The target is a DUF1508 domain-containing protein from Rhodobacterales.

Target sequence: MTKTPIYKFRLGLITATIWENDNFYSVDMTRSYKNSEGQWQNTTSYSHADLLNLAKCAERAENWIARKSNVS

Starting minibinder: SNELKALLAKSADELQAKLDAGKVKTYEQLEDVMGDAGGKIGKKFPKSRIFDMVNAASDAVMFDLVENGKDDEEKVKNALRQNIEILRKFAAQ

All structures and binding changes described here are computed predictions, not experimental observations.

What does K43L/F63L do to the starting binder? K43, in helix 2, forms a salt bridge with target D50, while F63, in helix 3, rests against target W64, R67 and V71.

Predicted binding is reduced, and the variant cannot be placed reliably. Losing the charge pair or the aromatic ring could be responsible. The starting design remains the reference, the best design so far, on which each step builds.

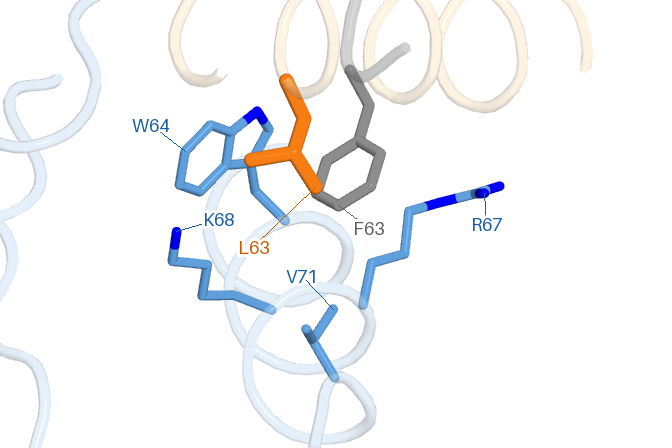
F63L beside target W64, R67, K68 and V71, with the old side chain gray, the new one orange and target residues blue. These views use one predicted model apiece and draw its polar contacts as dashes; some don't hold up in repeat predictions, and the text doesn't count them.

How does G39A/N55F fare? The binder's G39, in helix 2, grazes target L11, G12 and N53, and its N55, in helix 3, only brushes target K56.

The pair is predicted to improve binding and becomes the reference. A39 still makes little contact, but F55 lies against target L11, K56 and R60, with a backbone hydrogen bond to R60. Its ring probably helps by covering the leucine and the nonpolar stems of the basic residues, though alanine may also steady the helix. Elsewhere, binder M62 gains contact with target W64, while K43 and P46 lose interactions.

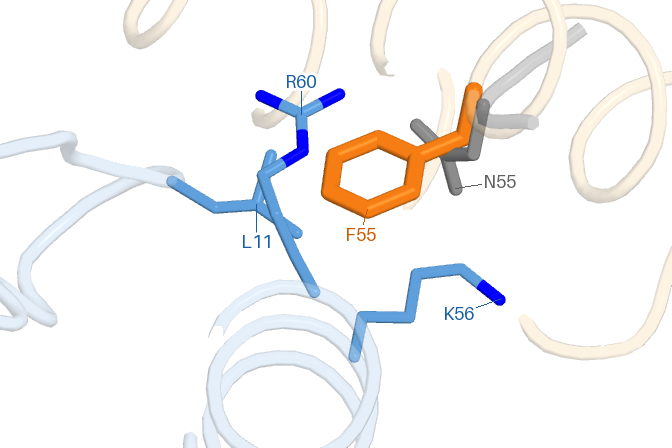
N55F with target L11, K56 and R60.

What follows from D52N/M62R, both in binder helix 3? D52 forms a salt bridge with target K56, and M62 leans on target W64.

Computed binding goes down sharply, with no dependable pose. Asparagine gives up the negative charge, and arginine brings a positive one toward an already basic target helix. Either could be costly, and both are dropped.

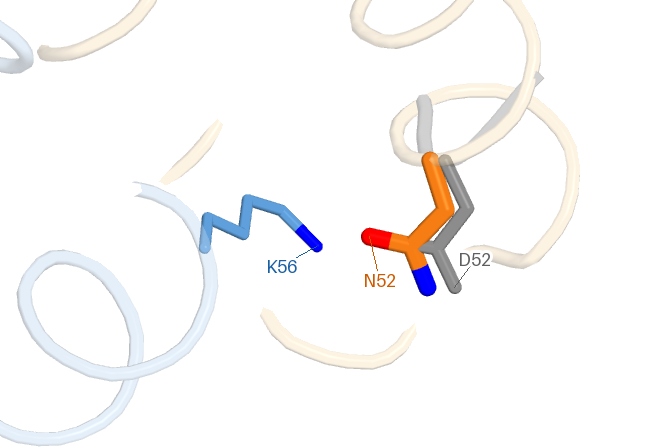
D52N near target K56, with the variant laid onto the earlier design's pose.

What about Y27F/F63E? Binder Y27, in helix 2, hydrogen-bonds to the backbone of target K8, and F63 now contacts target Y7, W64 and R67.

This variant is a much poorer predicted binder, of uncertain placement, and the reference stays. Phenylalanine lacks tyrosine's hydrogen-bonding hydroxyl. Glutamate might seem suited to the nearby arginine, but it cannot cover aromatic target residues as a ring does.

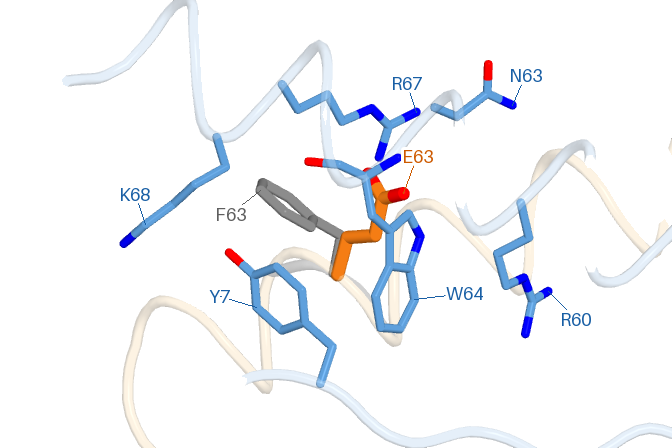
F63E amid target Y7, R60, N63, W64, R67 and K68, with the variant laid onto the earlier design's pose.

How does the binder respond to D32A/D52E? D32, in helix 2, holds target R10 through a salt bridge and a backbone hydrogen bond, while D52 pairs with target K56.

It is predicted to bind worse, so neither substitution is kept. A32 retains only the backbone bond. E52 still pairs with K56, but the longer side chain comes close to target E59. Repulsion between those acids may contribute, alongside the lost bridge to R10.

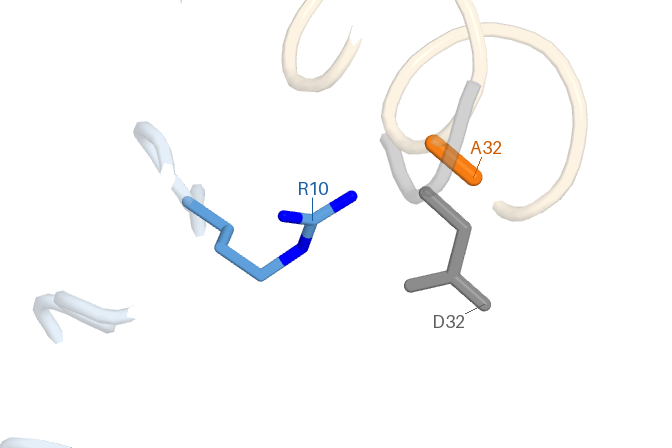
D32A beside target R10.

What is the effect of M62I/F63T? These neighbors in binder helix 3 both touch target W64, and F63 also reaches target Y7 and R67.

Predicted binding is greatly reduced and the pose is unresolved, leaving the reference as it is. Both new side chains branch at the beta carbon, which helices tend to disfavor, and threonine offers the tryptophan much less surface than phenylalanine does.

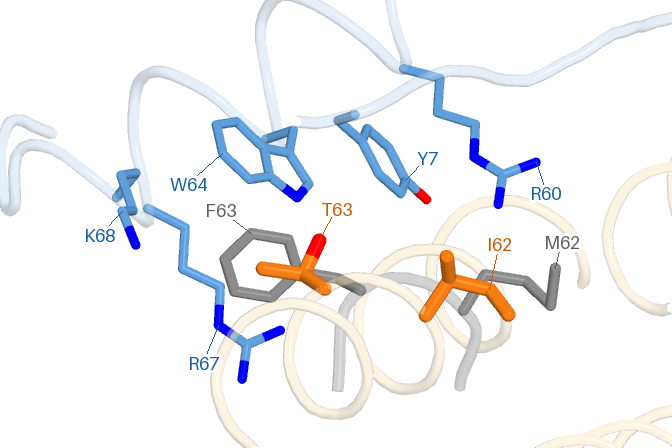
M62I/F63T with target Y7, R60, W64, R67 and K68.

Where does P46V/D59Y lead? P46, in the binder loop between helices 2 and 3, lightly touches target L52. D59, in helix 3, forms salt bridges with target R60 and R67 and hydrogen bonds with target N63 and W64.

The pair is predicted to impair binding severely and is discarded. No trustworthy pose emerges, but replacing a small, well-connected acid with a bulky neutral ring seems the likelier cause.

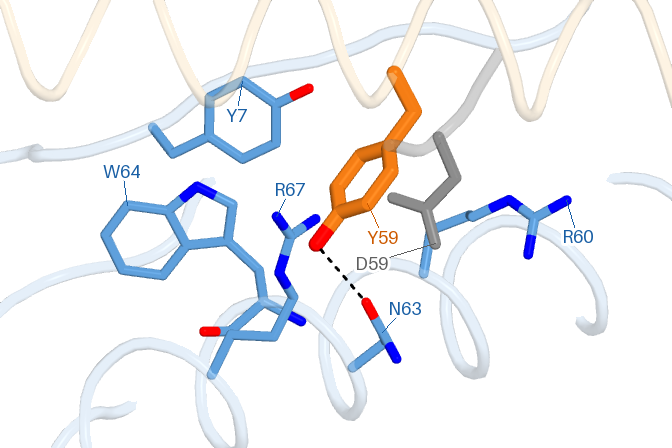
D59Y among target Y7, R60, N63, W64 and R67.

What happens with D32T/F55Y? Binder D32 has its salt bridge and backbone bond to target R10, and F55 covers target L11, K56 and R60.

Predicted binding is essentially unchanged, and the reference stands. Y55 preserves the ring's contacts and adds a hydrogen bond to R60. T32 gives up the salt bridge, and binder G35 loses its backbone bond to target G12. Gains and losses may cancel, or each may matter little.

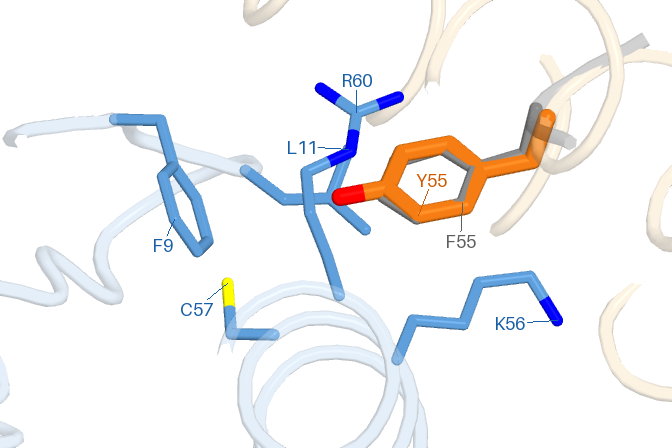
F55Y with target F9, L11, K56, C57 and R60.

How does E31T/G35S, in binder helix 2, compare? E31 lies against target F9 and hydrogen-bonds to the backbone of target R10, while G35 makes a backbone-to-backbone bond with target G12.

Computed binding goes up, making this the new reference. The pose shifts: T31 meets target Y7, and S35 fits against target F9 and R10 while bonding to the backbone of K8. Binder Y27 now bonds to the target backbone at I6, D32 trades target R10 for K8, and G38 takes over the bond to G12. Small polar side chains may let the helix settle better along this strand, though neither substitution can be credited alone.

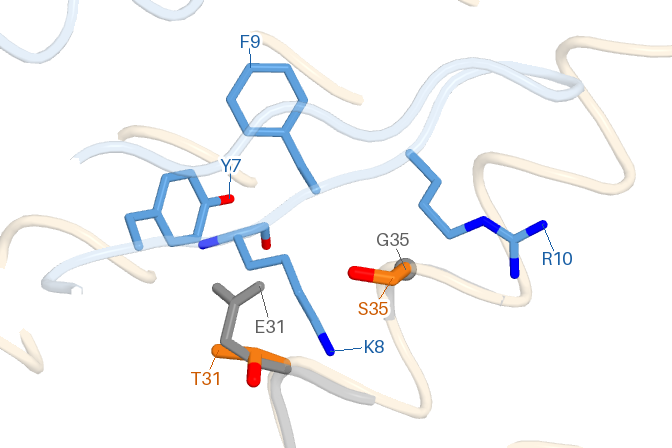
E31T/G35S with target Y7, K8, F9 and R10, the old binder laid onto the new pose.

What comes of Y27W/S48H/F55N/D59G? Binder Y27 bonds to the backbone of target I6, and the loop residue S48 skims target K56. F55 rests on target R60, while D59 pairs with R60 and hydrogen-bonds to target Y7.

The result is a far poorer predicted binder and is set aside. W27 touches Y7 but loses the backbone bond, H48 finds no lasting partner, N55 contacts L11 instead of R60, and G59 makes only glancing contacts. Helix 2 loses further polar links. Giving up both the ring and the acid at R60 plausibly explains much of the drop.

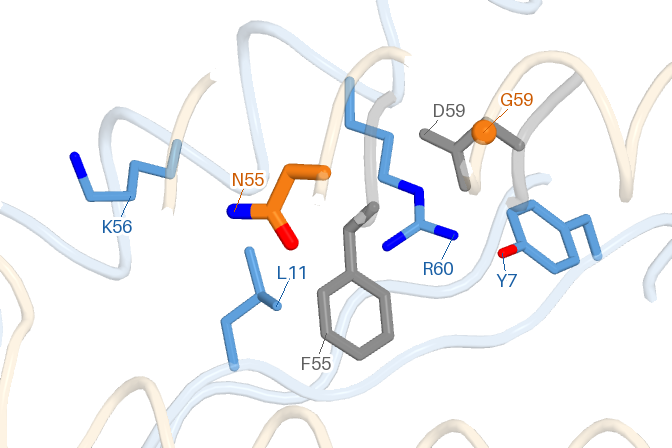
F55N/D59G with target Y7, L11, K56 and R60.

What does D32N/K43L change? In this pose, binder D32 forms a salt bridge with target K8, and K43 hardly reaches target G12.

Predicted binding is improved, and both substitutions enter the reference. N32 hydrogen-bonds to K8, so a charge appears unnecessary there. L43 nestles against G12 and L13, a target loop patch that probably suits a nonpolar side chain. K43L also appeared in the first step, which suggests that the loss there came from F63L or depended on the earlier pose.

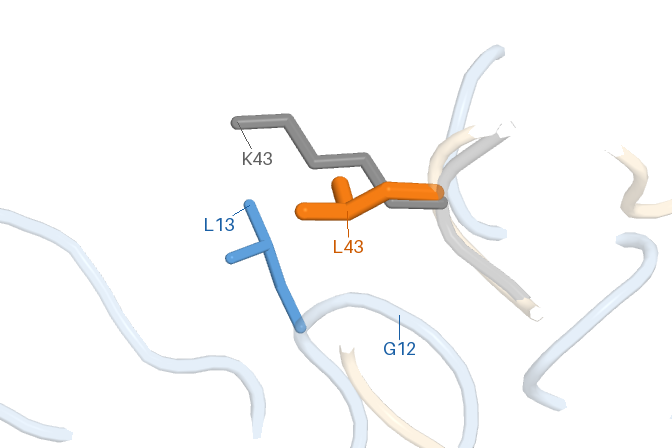
K43L beside target G12 and L13.

How does L43V/S48L/F63K/E67D perform? Binder L43 contacts target G12 and L13, and S48 brushes target K56. In helix 3, F63 sits against target W64, R67, K68 and V71, and E67 forms a salt bridge with K68.

Computed binding falls steeply, no pose is well supported, and nothing is carried forward. Lysine replaces the ring with a positive charge facing basic residues, while valine and aspartate shorten side chains that were making contacts. Any of these could contribute.

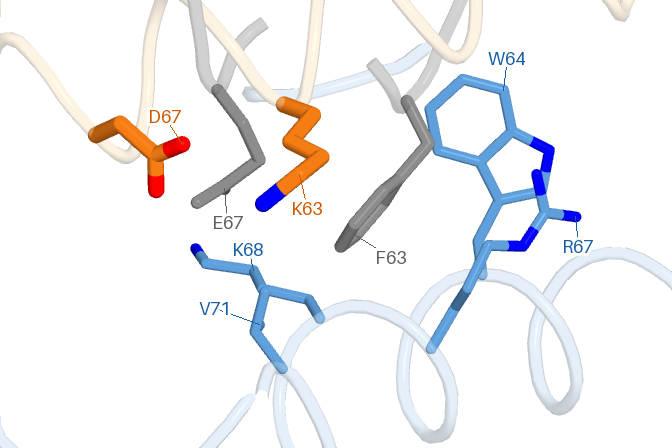
F63K/E67D with target W64, R67, K68 and V71.

What is the outcome of A39Y/P46V/F51A/A92S? Binder A39 touches target R10 and shares a backbone bond with G12, and P46 has a backbone bond to target K56. Neither F51, in helix 3, nor A92, in helix 4, contacts the target consistently.

The variant is predicted to bind better and takes over as the reference. Y39 spreads across target R10, G12 and L13. V46 keeps the bond to K56 and adds contact with target L52 and N53. A51 and S92 remain without steady partners, so the added coverage at 39 and 46 is the likeliest explanation. It also points to D59Y as the trouble in the earlier P46V pairing.

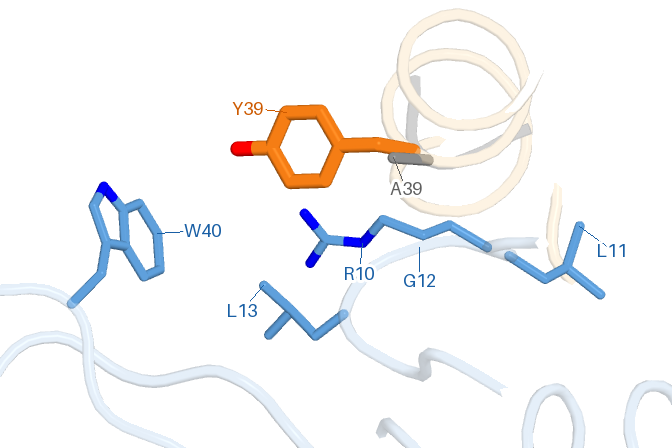
A39Y with target R10, L11, G12, L13 and W40.

What results from Y39W/L43E? Binder Y39 covers target R10, G12 and L13, while L43 now touches G12 and L13 only lightly.

This step is predicted to impair binding and is not adopted. W39 keeps the tyrosine's partners and also reaches target W40, whereas E43 merely grazes G12. The contacts do not clearly explain the decline, though a charge may be unwelcome beside L13.

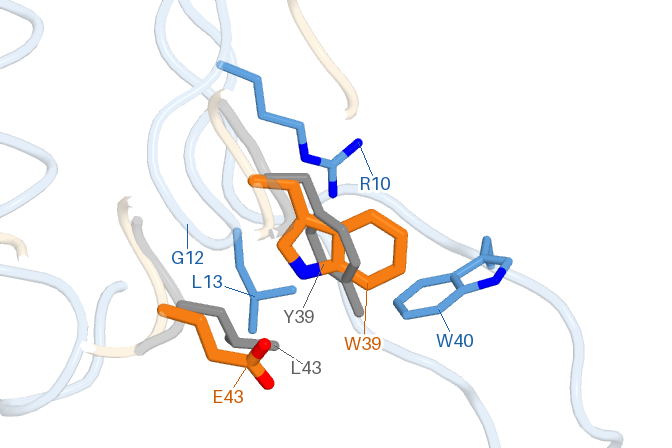
Y39W/L43E with target R10, G12, L13 and W40.

What does L43Y/D52I/D59Q/E67K bring? Binder L43 skims target G12 and L13. D52, D59 and E67 form salt bridges with target K56, R60 and K68 respectively, and D59 also bonds to target Y7.

Predicted binding is drastically reduced, with the placement left in doubt, so the reference holds. Neutralizing or reversing these acids probably undoes the charge match between helix 3 and the target's basic helix.

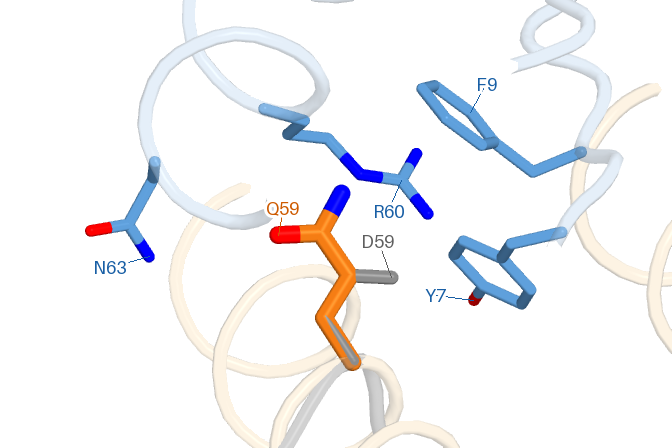
D59Q near target Y7, F9, R60 and N63, with the variant laid onto the earlier design's pose.

And how does Y39I/L43D/D52F/E67G fare? Binder Y39 lies over target R10, G12 and L13, with L43 at the fringe of that patch. D52 and E67 pair with target K56 and K68.

The variant is predicted to bind far worse, has no convincing pose and is dropped. It removes the ring at 39 and the acids facing the lysines, and puts a charge near L13. Their separate effects cannot be distinguished.

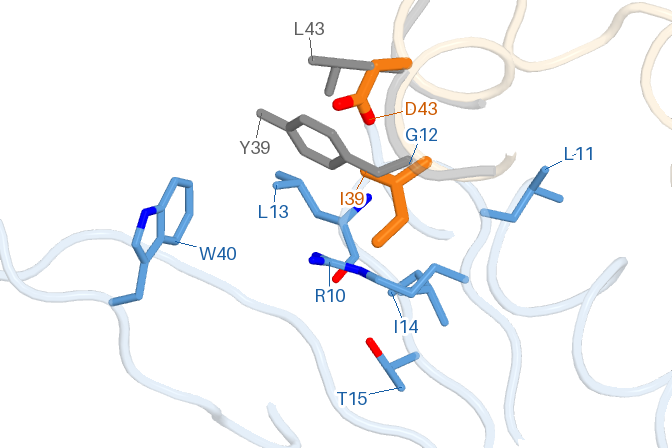
Y39I/L43D with target R10, L11, G12, L13, I14, T15 and W40, the variant laid onto the earlier design's pose.

The best design overall is the reference reached with A39Y/P46V/F51A/A92S, which also carries E31T/D32N/G35S/K43L/N55F. It is a far better predicted binder than the starting design, and its interface is modelled with confidence.

Final sequence: SNELKALLAKSADELQAKLDAGKVKTYEQLTNVMSDAGYKIGLKFVKSRIADMVFAASDAVMFDLVENGKDDEEKVKNALRQNIEILRKFASQ

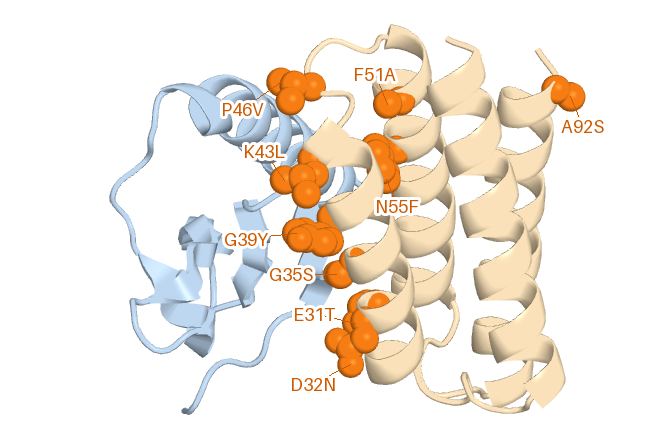
The final complex, with the target pale blue, the binder pale orange and side chains that differ from the start as orange spheres.

Along the target's strand and adjoining loop, the predictions favor hydrogen bonding and close coverage: binder Y27 bonding to the backbone of I6, N32 bonding to K8, small residues at 31 and 35, and G38 meeting the backbone of G12. They also favor tyrosine at 39 over target R10, G12 and L13, leucine at 43 nearby, and valine at 46 against target L52 and N53.

Along the target's helix, they favor acids interspersed with nonpolar side chains. Binder D52, D59 and E67 pair with target K56, R60 and K68. Phenylalanine or tyrosine at 55 covers target L11 and R60, while binder M62, F63 and V66 gather around target W64.

The predictions argue against removing those acids, lengthening D52, replacing M62 or F63, or putting an acid at 43. Every variant with such a change is a poorer predicted binder, although each carries other substitutions too, so these preferences remain inferences.